Q: Which surface of the target does this binder cover? The target is a BolA family transcriptional regulator from Alphaproteobacteria, and the design is an 88-residue minibinder.

Target sequence: MSIADRIREKLLYFNPSDLVVRDESEKHKGHSGWKEGGQTHFHVHIVSDFFSGKSKLQRHRIINELLHDDIKMIHALSLSTKTSDEVGEIE

Starting binder: MREALKELLEVVEEFYNEIDGMSEKEKEFSRNIVIAQLSDGILIFKRMGLPKTQGIINTFELFKRKVAAGATKKDLEEIIKGIKEILQ

The two are predicted to dock like this:
Amino acid sequence: MSIADRIREKLLYFNPSDLVVRDESEKHKGHSGWKEGGQTHFHVHIVSDFFSGKSKLQRHRIINELLHDDIKMIHALSLSTKTSDEVGEIE
Amino acid sequence: MREALKELLEVVEEFYNEIDGMSEKEKEFSRNIVIAQLSDGILIFKRMGLPKTQGIINTFELFKRKVAAGATKKDLEEIIKGIKEILQ
Repeated sequence: MSIADRIREKLLYFNPSDLVVRDESEKHKGHSGWKEGGQTHFHVHIVSDFFSGKSKLQRHRIINELLHDDIKMIHALSLSTKTSDEVGEIE
Repeated sequence: MREALKELLEVVEEFYNEIDGMSEKEKEFSRNIVIAQLSDGILIFKRMGLPKTQGIINTFELFKRKVAAGATKKDLEEIIKGIKEILQ
């Protein structure tokens, strides 16, 4: 099971209406300082009303706590967190 | 683009407001969150592919290094100001 698959499974806890987990390691491409590629940089886009009433920092803390062990195995995890009310706003 | 930068600014401002009340464990956890958001911002600007964004990318890389090195409340204020200037 890939790291992305494990992250995706754990995030189902939030009953998301939209969930995208992207391995973005390739977009950091072989810059001179980059050695081992693949499964090092991930971005999560998640839409869930579980986040209603929570600040962005609170949402990020909750997600990072849930994924604590998975985050240790990767270099970076970035997040875009929204509620259904926030999806309809100007991007 | 604009929404991702707004989320970044909100996260950094909340960290700035709360940092003095955080334990060292909480600070480390929150620094990792801020670093991840800065990395997302870098990817957004890289995807645009515009020559004008290289300076912005370099600035975000500097911010990441400052946060990773244990950015103080004063450093976070500077980072907030820098992000706001980019948003204008």

A: Two binder helices cover a target helix bearing Lys56, Leu57, His60 and Arg61, along with neighbouring strands that include His43 and Ser78 through Thr81. Every structure here, and every gain, loss or tie, is a computational estimate rather than a measurement. Each variant makes its swaps in the best binder so far, the incumbent, and is compared with it.

Q: What happens with methionine in place of Glu7 and tryptophan in place of Glu14, both on the first helix?

A: Glu7 forms a salt bridge with target Lys56 and hydrogen bonds with His60 and Thr81, while Glu14 hydrogen-bonds to target Ser55 and the Leu57 backbone. The variant comes out behind in the prediction. It has no reliable placement on the target, perhaps because neither hydrophobic side chain can replace a carboxylate's bonds.

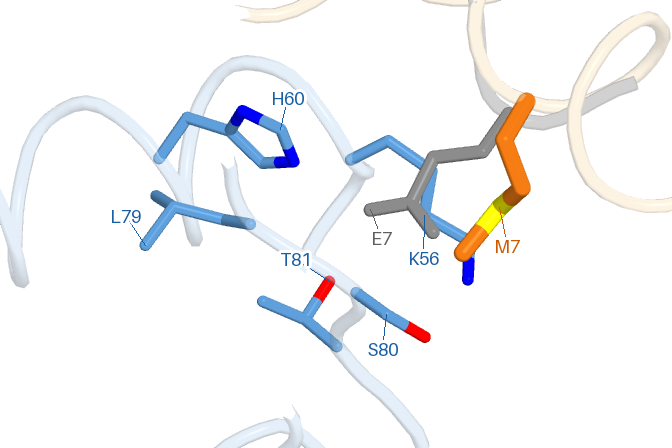
Methionine in place of Glu7, overlaid on the earlier pose near target Lys56, His60 and Thr81, with the old side chain gray, the new orange and target residues blue. Here and below, any dashes link polar atoms that lie close in one sampled model; the description keeps to bonds found in a majority of the models.

Q: And tryptophan in place of Glu7 alone?

A: Besides making those bonds, Glu7 rests against target Lys56 and His60. The prediction puts this variant behind. Its position is uncertain, and the likely cost is trading a well-connected acid for a bulky, uncharged ring.

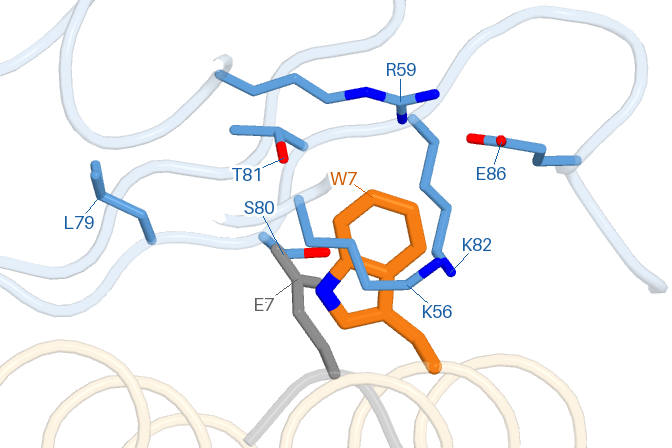
Tryptophan in place of Glu7, near target Lys56, Ser80 and Thr81.

Q: How about aspartate in place of Glu10 and valine in place of Ile33?

A: Glu10 lies against target Lys56, and Ile33, on the second helix, against Leu57, His60, Arg61 and Asn64. The variant comes out about level, so the incumbent stays. Asp10 gains a salt bridge to target Lys56, while Val33 no longer reaches Asn64 and binder Glu18 loses its bridge to Arg61. Gains and losses may cancel.

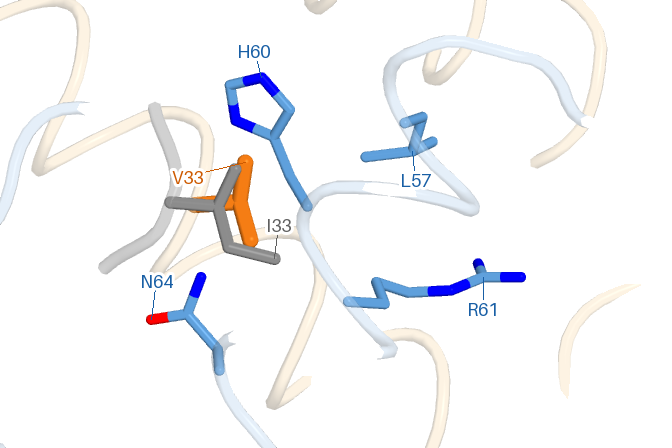
Valine in place of Ile33, near target Leu57, His60, Arg61 and Asn64.

Q: What about aspartate in place of Val11 and tyrosine in place of Glu14?

A: Val11 nestles against target Lys56, Leu57 and His60, beside Glu14's bonds to Ser55 and Leu57. This pair falls behind in the prediction, with no dependable pose. Burying a charge at position 11 could be costly, as could removing the acid at 14.

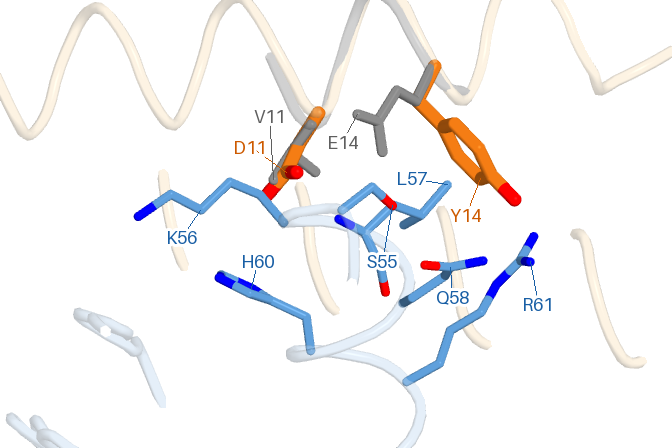
Aspartate in place of Val11 and tyrosine in place of Glu14, overlaid on the earlier pose near target Ser55, Leu57 and His60.

Q: Suppose there is tyrosine in place of Glu3 and methionine in place of Phe29?

A: Glu3, early in the first helix, touches target Ile90, and Phe29, on the second, only grazes Glu65. The variant comes out far ahead in the prediction and becomes the incumbent. Tyr3 meets target Glu91, and Met29 lies along Arg61, Asn64 and Glu65. Flexible methionine may follow that helix's surface well, though neither swap is tested alone.

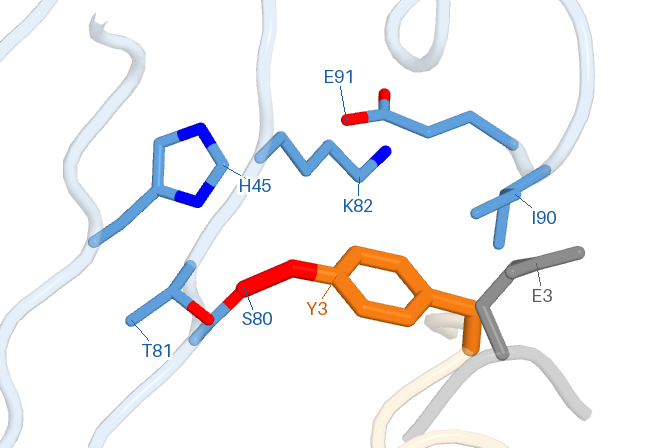
Tyrosine in place of Glu3, near target Lys82, Ile90 and Glu91.

Q: What follows from valine in place of Ile33 and tyrosine in place of Leu43?

A: Ile33 sits against the target helix around His60, while Leu43, farther along the second binder helix, touches target His28 and His31. The prediction leaves this variant far behind, without a trustworthy pose. Since Val33 is tolerated in an earlier pairing, suspicion falls on the larger tyrosine, but the rest of the binder differs too.

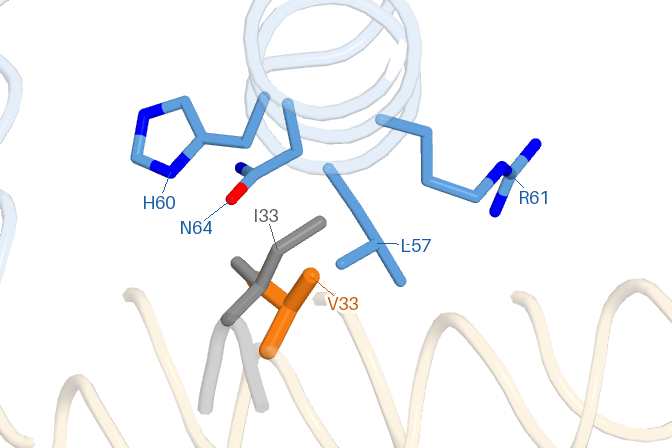
Valine in place of Ile33, beside target Leu57, His60, Arg61 and Asn64.

Q: And arginine in place of Ser30?

A: Ser30, on the second helix, hydrogen-bonds to target Arg61. This single swap comes out far behind. No clear docking emerges, plausibly because a long, positive side chain crowds and repels the target's arginine.

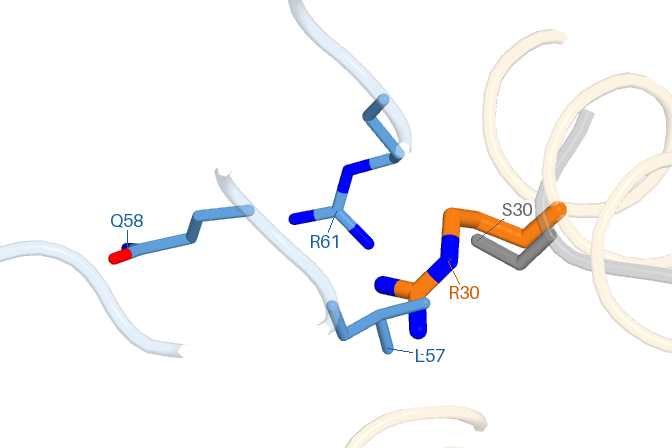
Arginine in place of Ser30, overlaid on the earlier pose near target Leu57, Gln58 and Arg61.

Q: How does glutamate in place of Tyr3 fare, together with aspartate in place of Glu14?

A: Tyr3 touches target Glu91, while Glu14 contacts Leu57 and hydrogen-bonds to the backbone of Lys56 and Leu57. The pair comes out ahead in the prediction and is carried forward. The restored Glu3 just brushes target Lys82. Asp14 keeps the backbone bonds and adds contact with Ser55, to which binder Glu18 now hydrogen-bonds. A shorter acid may fit better at the start of the target helix, where backbone NH groups are exposed, although the two swaps' effects cannot be separated.

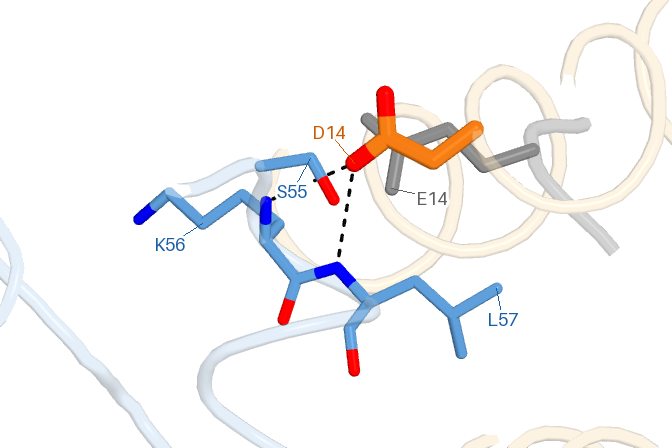
Aspartate in place of Glu14, near target Ser55, Lys56 and Leu57.

Q: What of methionine in place of Phe15 and tyrosine in place of Met29?

A: Phe15, on the first helix, leans on target Leu57, and Met29 on Arg61, Asn64 and Glu65. The prediction is roughly a tie, leaving the incumbent unchanged. Met15 scarcely reaches Leu57, while Tyr29 keeps its predecessor's partners, suggesting that position 29 accepts more than one large side chain.

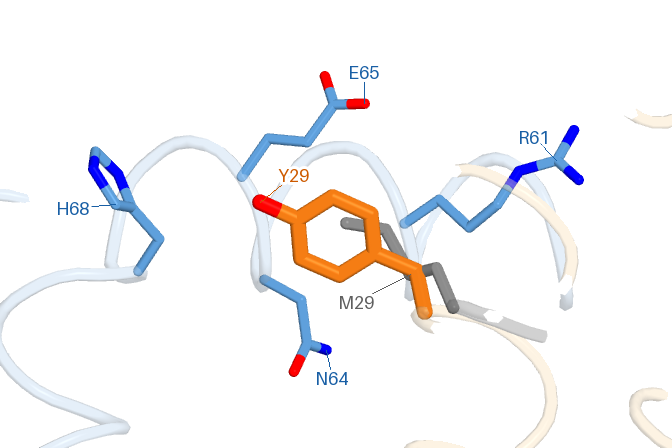
Tyrosine in place of Met29, near target Arg61, Asn64, Glu65 and His68.

Q: And aspartate in place of Glu10 with lysine in place of Asp14?

A: Glu10 now has a salt bridge to target Lys56, and Asp14 holds the backbone of Lys56 and Leu57. This variant lands far behind in the prediction and lacks a reliable pose. Lysine is the likelier cause, since it cannot accept those hydrogen bonds and Asp10 appears in an earlier tie.

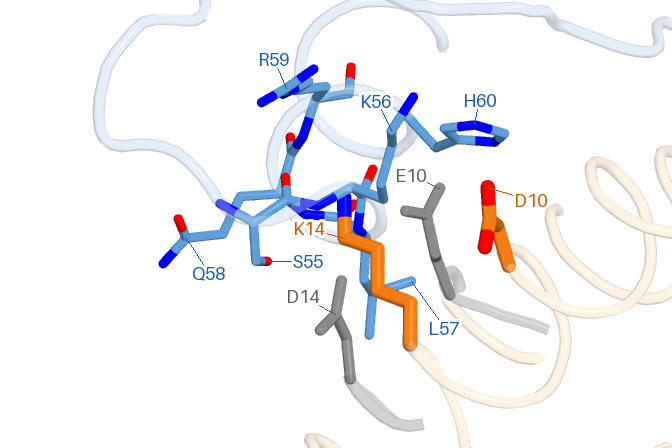
Aspartate in place of Glu10 and lysine in place of Asp14, overlaid on the earlier pose near target Ser55, Lys56 and Leu57.

Q: What happens with tyrosine in place of Phe15 and asparagine in place of Ile33?

A: Both old residues touch target Leu57, and Ile33 also meets His60, Arg61 and Asn64. Far behind is where the prediction puts this pair. The binder's placement is unresolved, but both swaps bring polar groups to a hydrophobic contact, where shedding their water is probably costly.

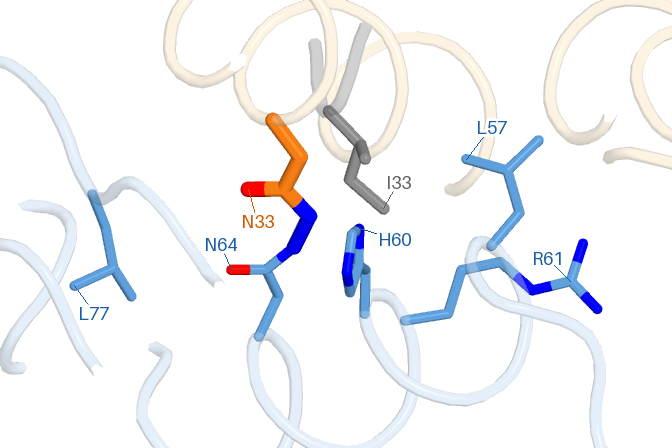
Asparagine in place of Ile33, near target Leu57, His60, Arg61 and Asn64.

Q: How about histidine in place of Glu7 and asparagine in place of Met29?

A: Glu7 engages target Lys56, His60, Ser80 and Thr81, and Met29 covers Arg61, Asn64 and Glu65. The variant comes out far behind. His7 finds no consistent partner, Asn29 only skims Arg61 and Glu65, and binder Val11 loses its hold on Lys56 and His60. Both helices seem to give up useful contact.

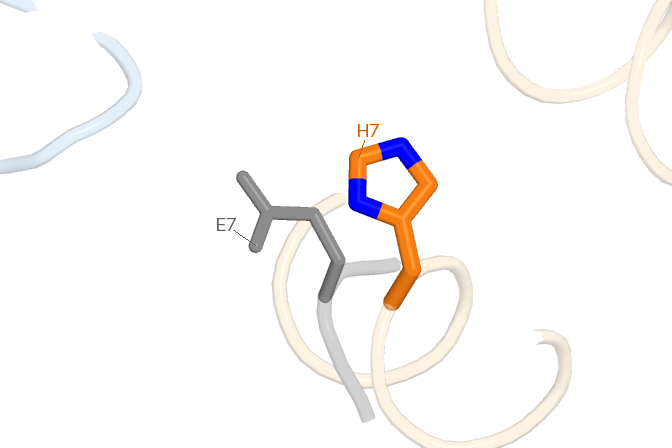
Histidine in place of Glu7, with the old binder overlaid on the new pose and no target residue near enough to draw.

Q: What does isoleucine in place of Val11 do?

A: Val11 currently touches target Lys56 and His60. The swap comes out behind in the prediction. Ile11 reaches Leu57 as well, but binder Glu7 loses its packing against Lys56, His60 and Ser80. The extra carbon may gain a contact at the expense of a more valuable neighbour.

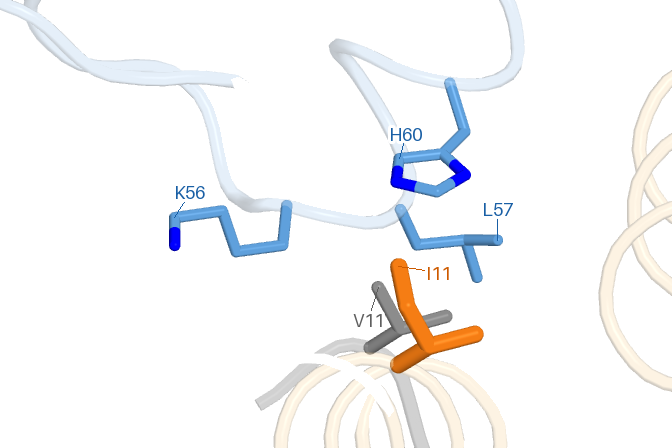
Isoleucine in place of Val11, near target Lys56, Leu57 and His60.

Q: And arginine in place of Asp14 with tryptophan in place of Glu26?

A: Asp14 caps the target helix at Lys56 and Leu57, whereas Glu26, on the binder's second helix, hardly contacts Arg61. In the prediction this pair trails far behind, with no convincing pose. Removing two acids and adding a positive charge probably suits this basic surface poorly.

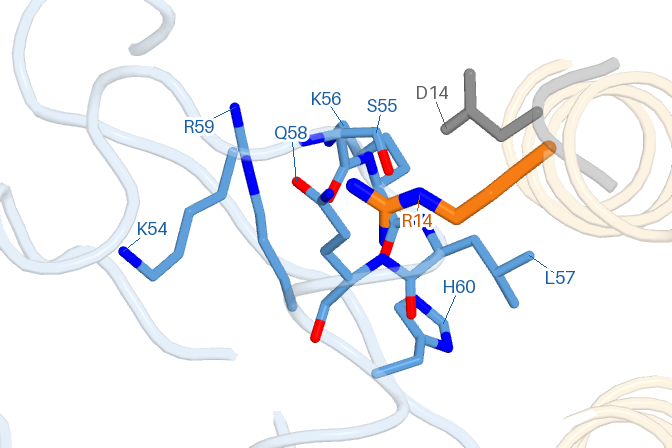
Arginine in place of Asp14, overlaid on the earlier pose near target Ser55, Lys56 and Leu57.

Q: What about phenylalanine in place of Asp14 and isoleucine in place of Gln37?

A: Asp14 provides that cap, and Gln37, on the second helix, rests on target His60 and hydrogen-bonds to the Leu79 backbone. The variant comes out far behind. It cannot be placed with confidence, perhaps because neither new side chain can hydrogen-bond to the target's backbone.

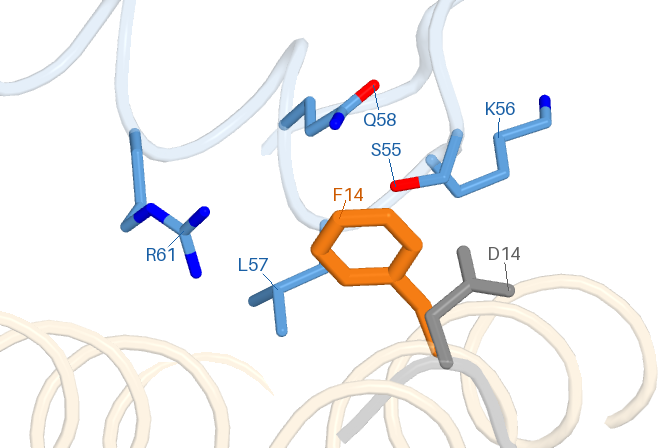
Phenylalanine in place of Asp14, overlaid on the earlier pose near target Ser55, Lys56 and Leu57.

Q: How does isoleucine in place of Phe15 fare?

A: Phe15 lies against target Leu57. This variant comes out ahead in the prediction and takes over as incumbent. Ile15 keeps that contact, while binder Glu18 regains its salt bridge to target Arg61 and binder Asp40 its hydrogen bond to His43. Some contacts go, including binder Glu10's bridge to Lys56. A compact, branched side chain may let the helices settle better, though the local contact alone does not explain the gain.

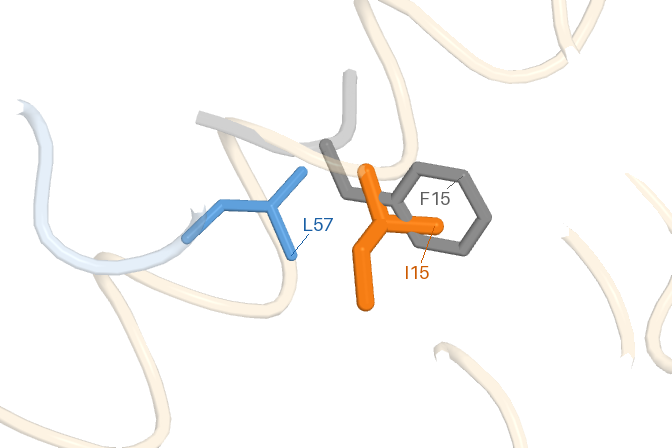
Isoleucine in place of Phe15, beside target Leu57.

Q: Suppose there is alanine in place of Asp14 and arginine in place of Glu18?

A: Asp14 bonds to the target backbone at Lys56 and Leu57, and Glu18, a helical turn along, pairs with Arg61. The prediction has this variant far behind, with no settled pose. Alanine cannot cap the helix, and arginine probably repels Arg61, so either could be responsible.

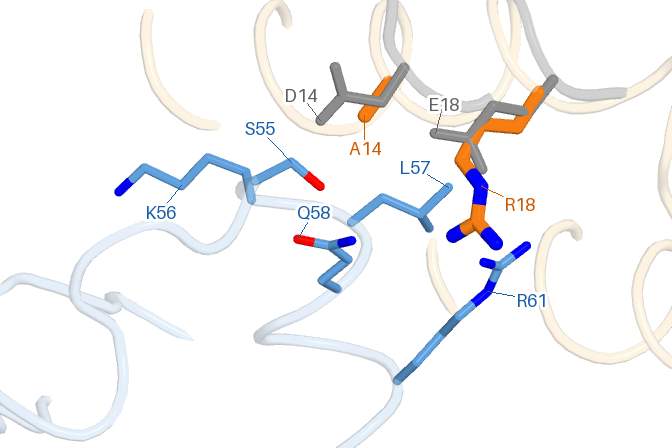
Alanine in place of Asp14 and arginine in place of Glu18, overlaid on the earlier pose near target Lys56, Leu57 and Arg61.

Q: And aspartate in place of Glu7 with alanine in place of Asp40?

A: Glu7 links target Lys56, His60, Ser80 and Thr81, while Asp40, on the second helix, hydrogen-bonds to His43 and touches Ser78. The pair comes out far behind. Asp7 retains only the Lys56 salt bridge, and Ala40 makes just glancing contact with Ser78. Reach seems to matter alongside charge at position 7, though the lost His43 bond may also contribute.

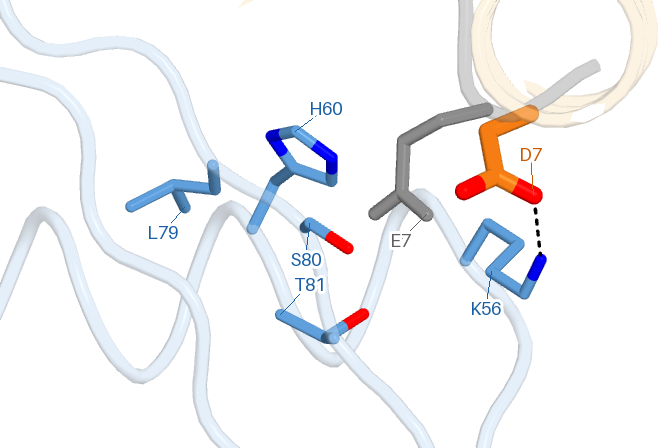
Aspartate in place of Glu7, near target Lys56, His60, Ser80 and Thr81.

Q: Which design is best overall?

A: The incumbent with aspartate in place of Glu14, isoleucine in place of Phe15 and methionine in place of Phe29. It comes out far ahead of the start, and its interface is predicted with confidence.

Final binder: MREALKELLEVVEDIYNEIDGMSEKEKEMSRNIVIAQLSDGILIFKRMGLPKTQGIINTFELFKRKVAAGATKKDLEEIIKGIKEILQ

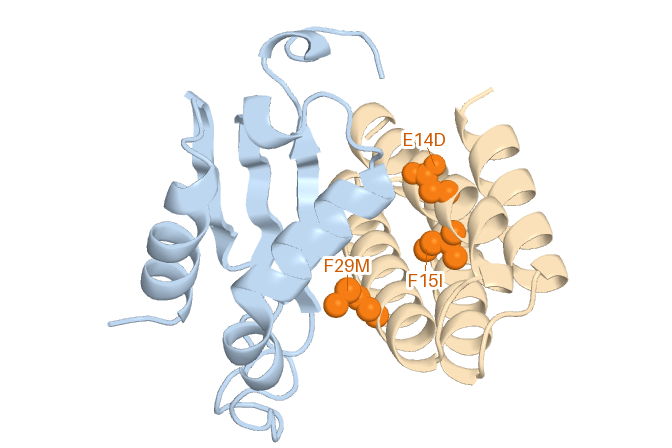
The whole final complex, with the target pale blue, the binder pale orange and side chains that differ from the start as orange spheres.

Q: So what does this target want from a binder?

A: The predictions favor acids around a compact hydrophobic centre. On the binder's first helix, that means glutamate at 7 to reach target Lys56, His60 and Thr81, aspartate at 14 to cap the target helix, and glutamate at 18 facing Arg61. Between them, valine suits position 11 and isoleucine suits 15.

On the second helix, they favor a large side chain such as methionine at 29, small serine at 30 and a branched hydrophobic residue at 33. Binder Gln37 and Asp40 supply hydrogen bonds to the target's strands, though the evidence for them, as for many positions, comes from paired swaps.

The predictions argue against replacing Glu7 or enlarging Val11, against positive charges at binder positions 14, 18 and 30, and against hydrophobic residues at 14 or polar ones at 11 and 33.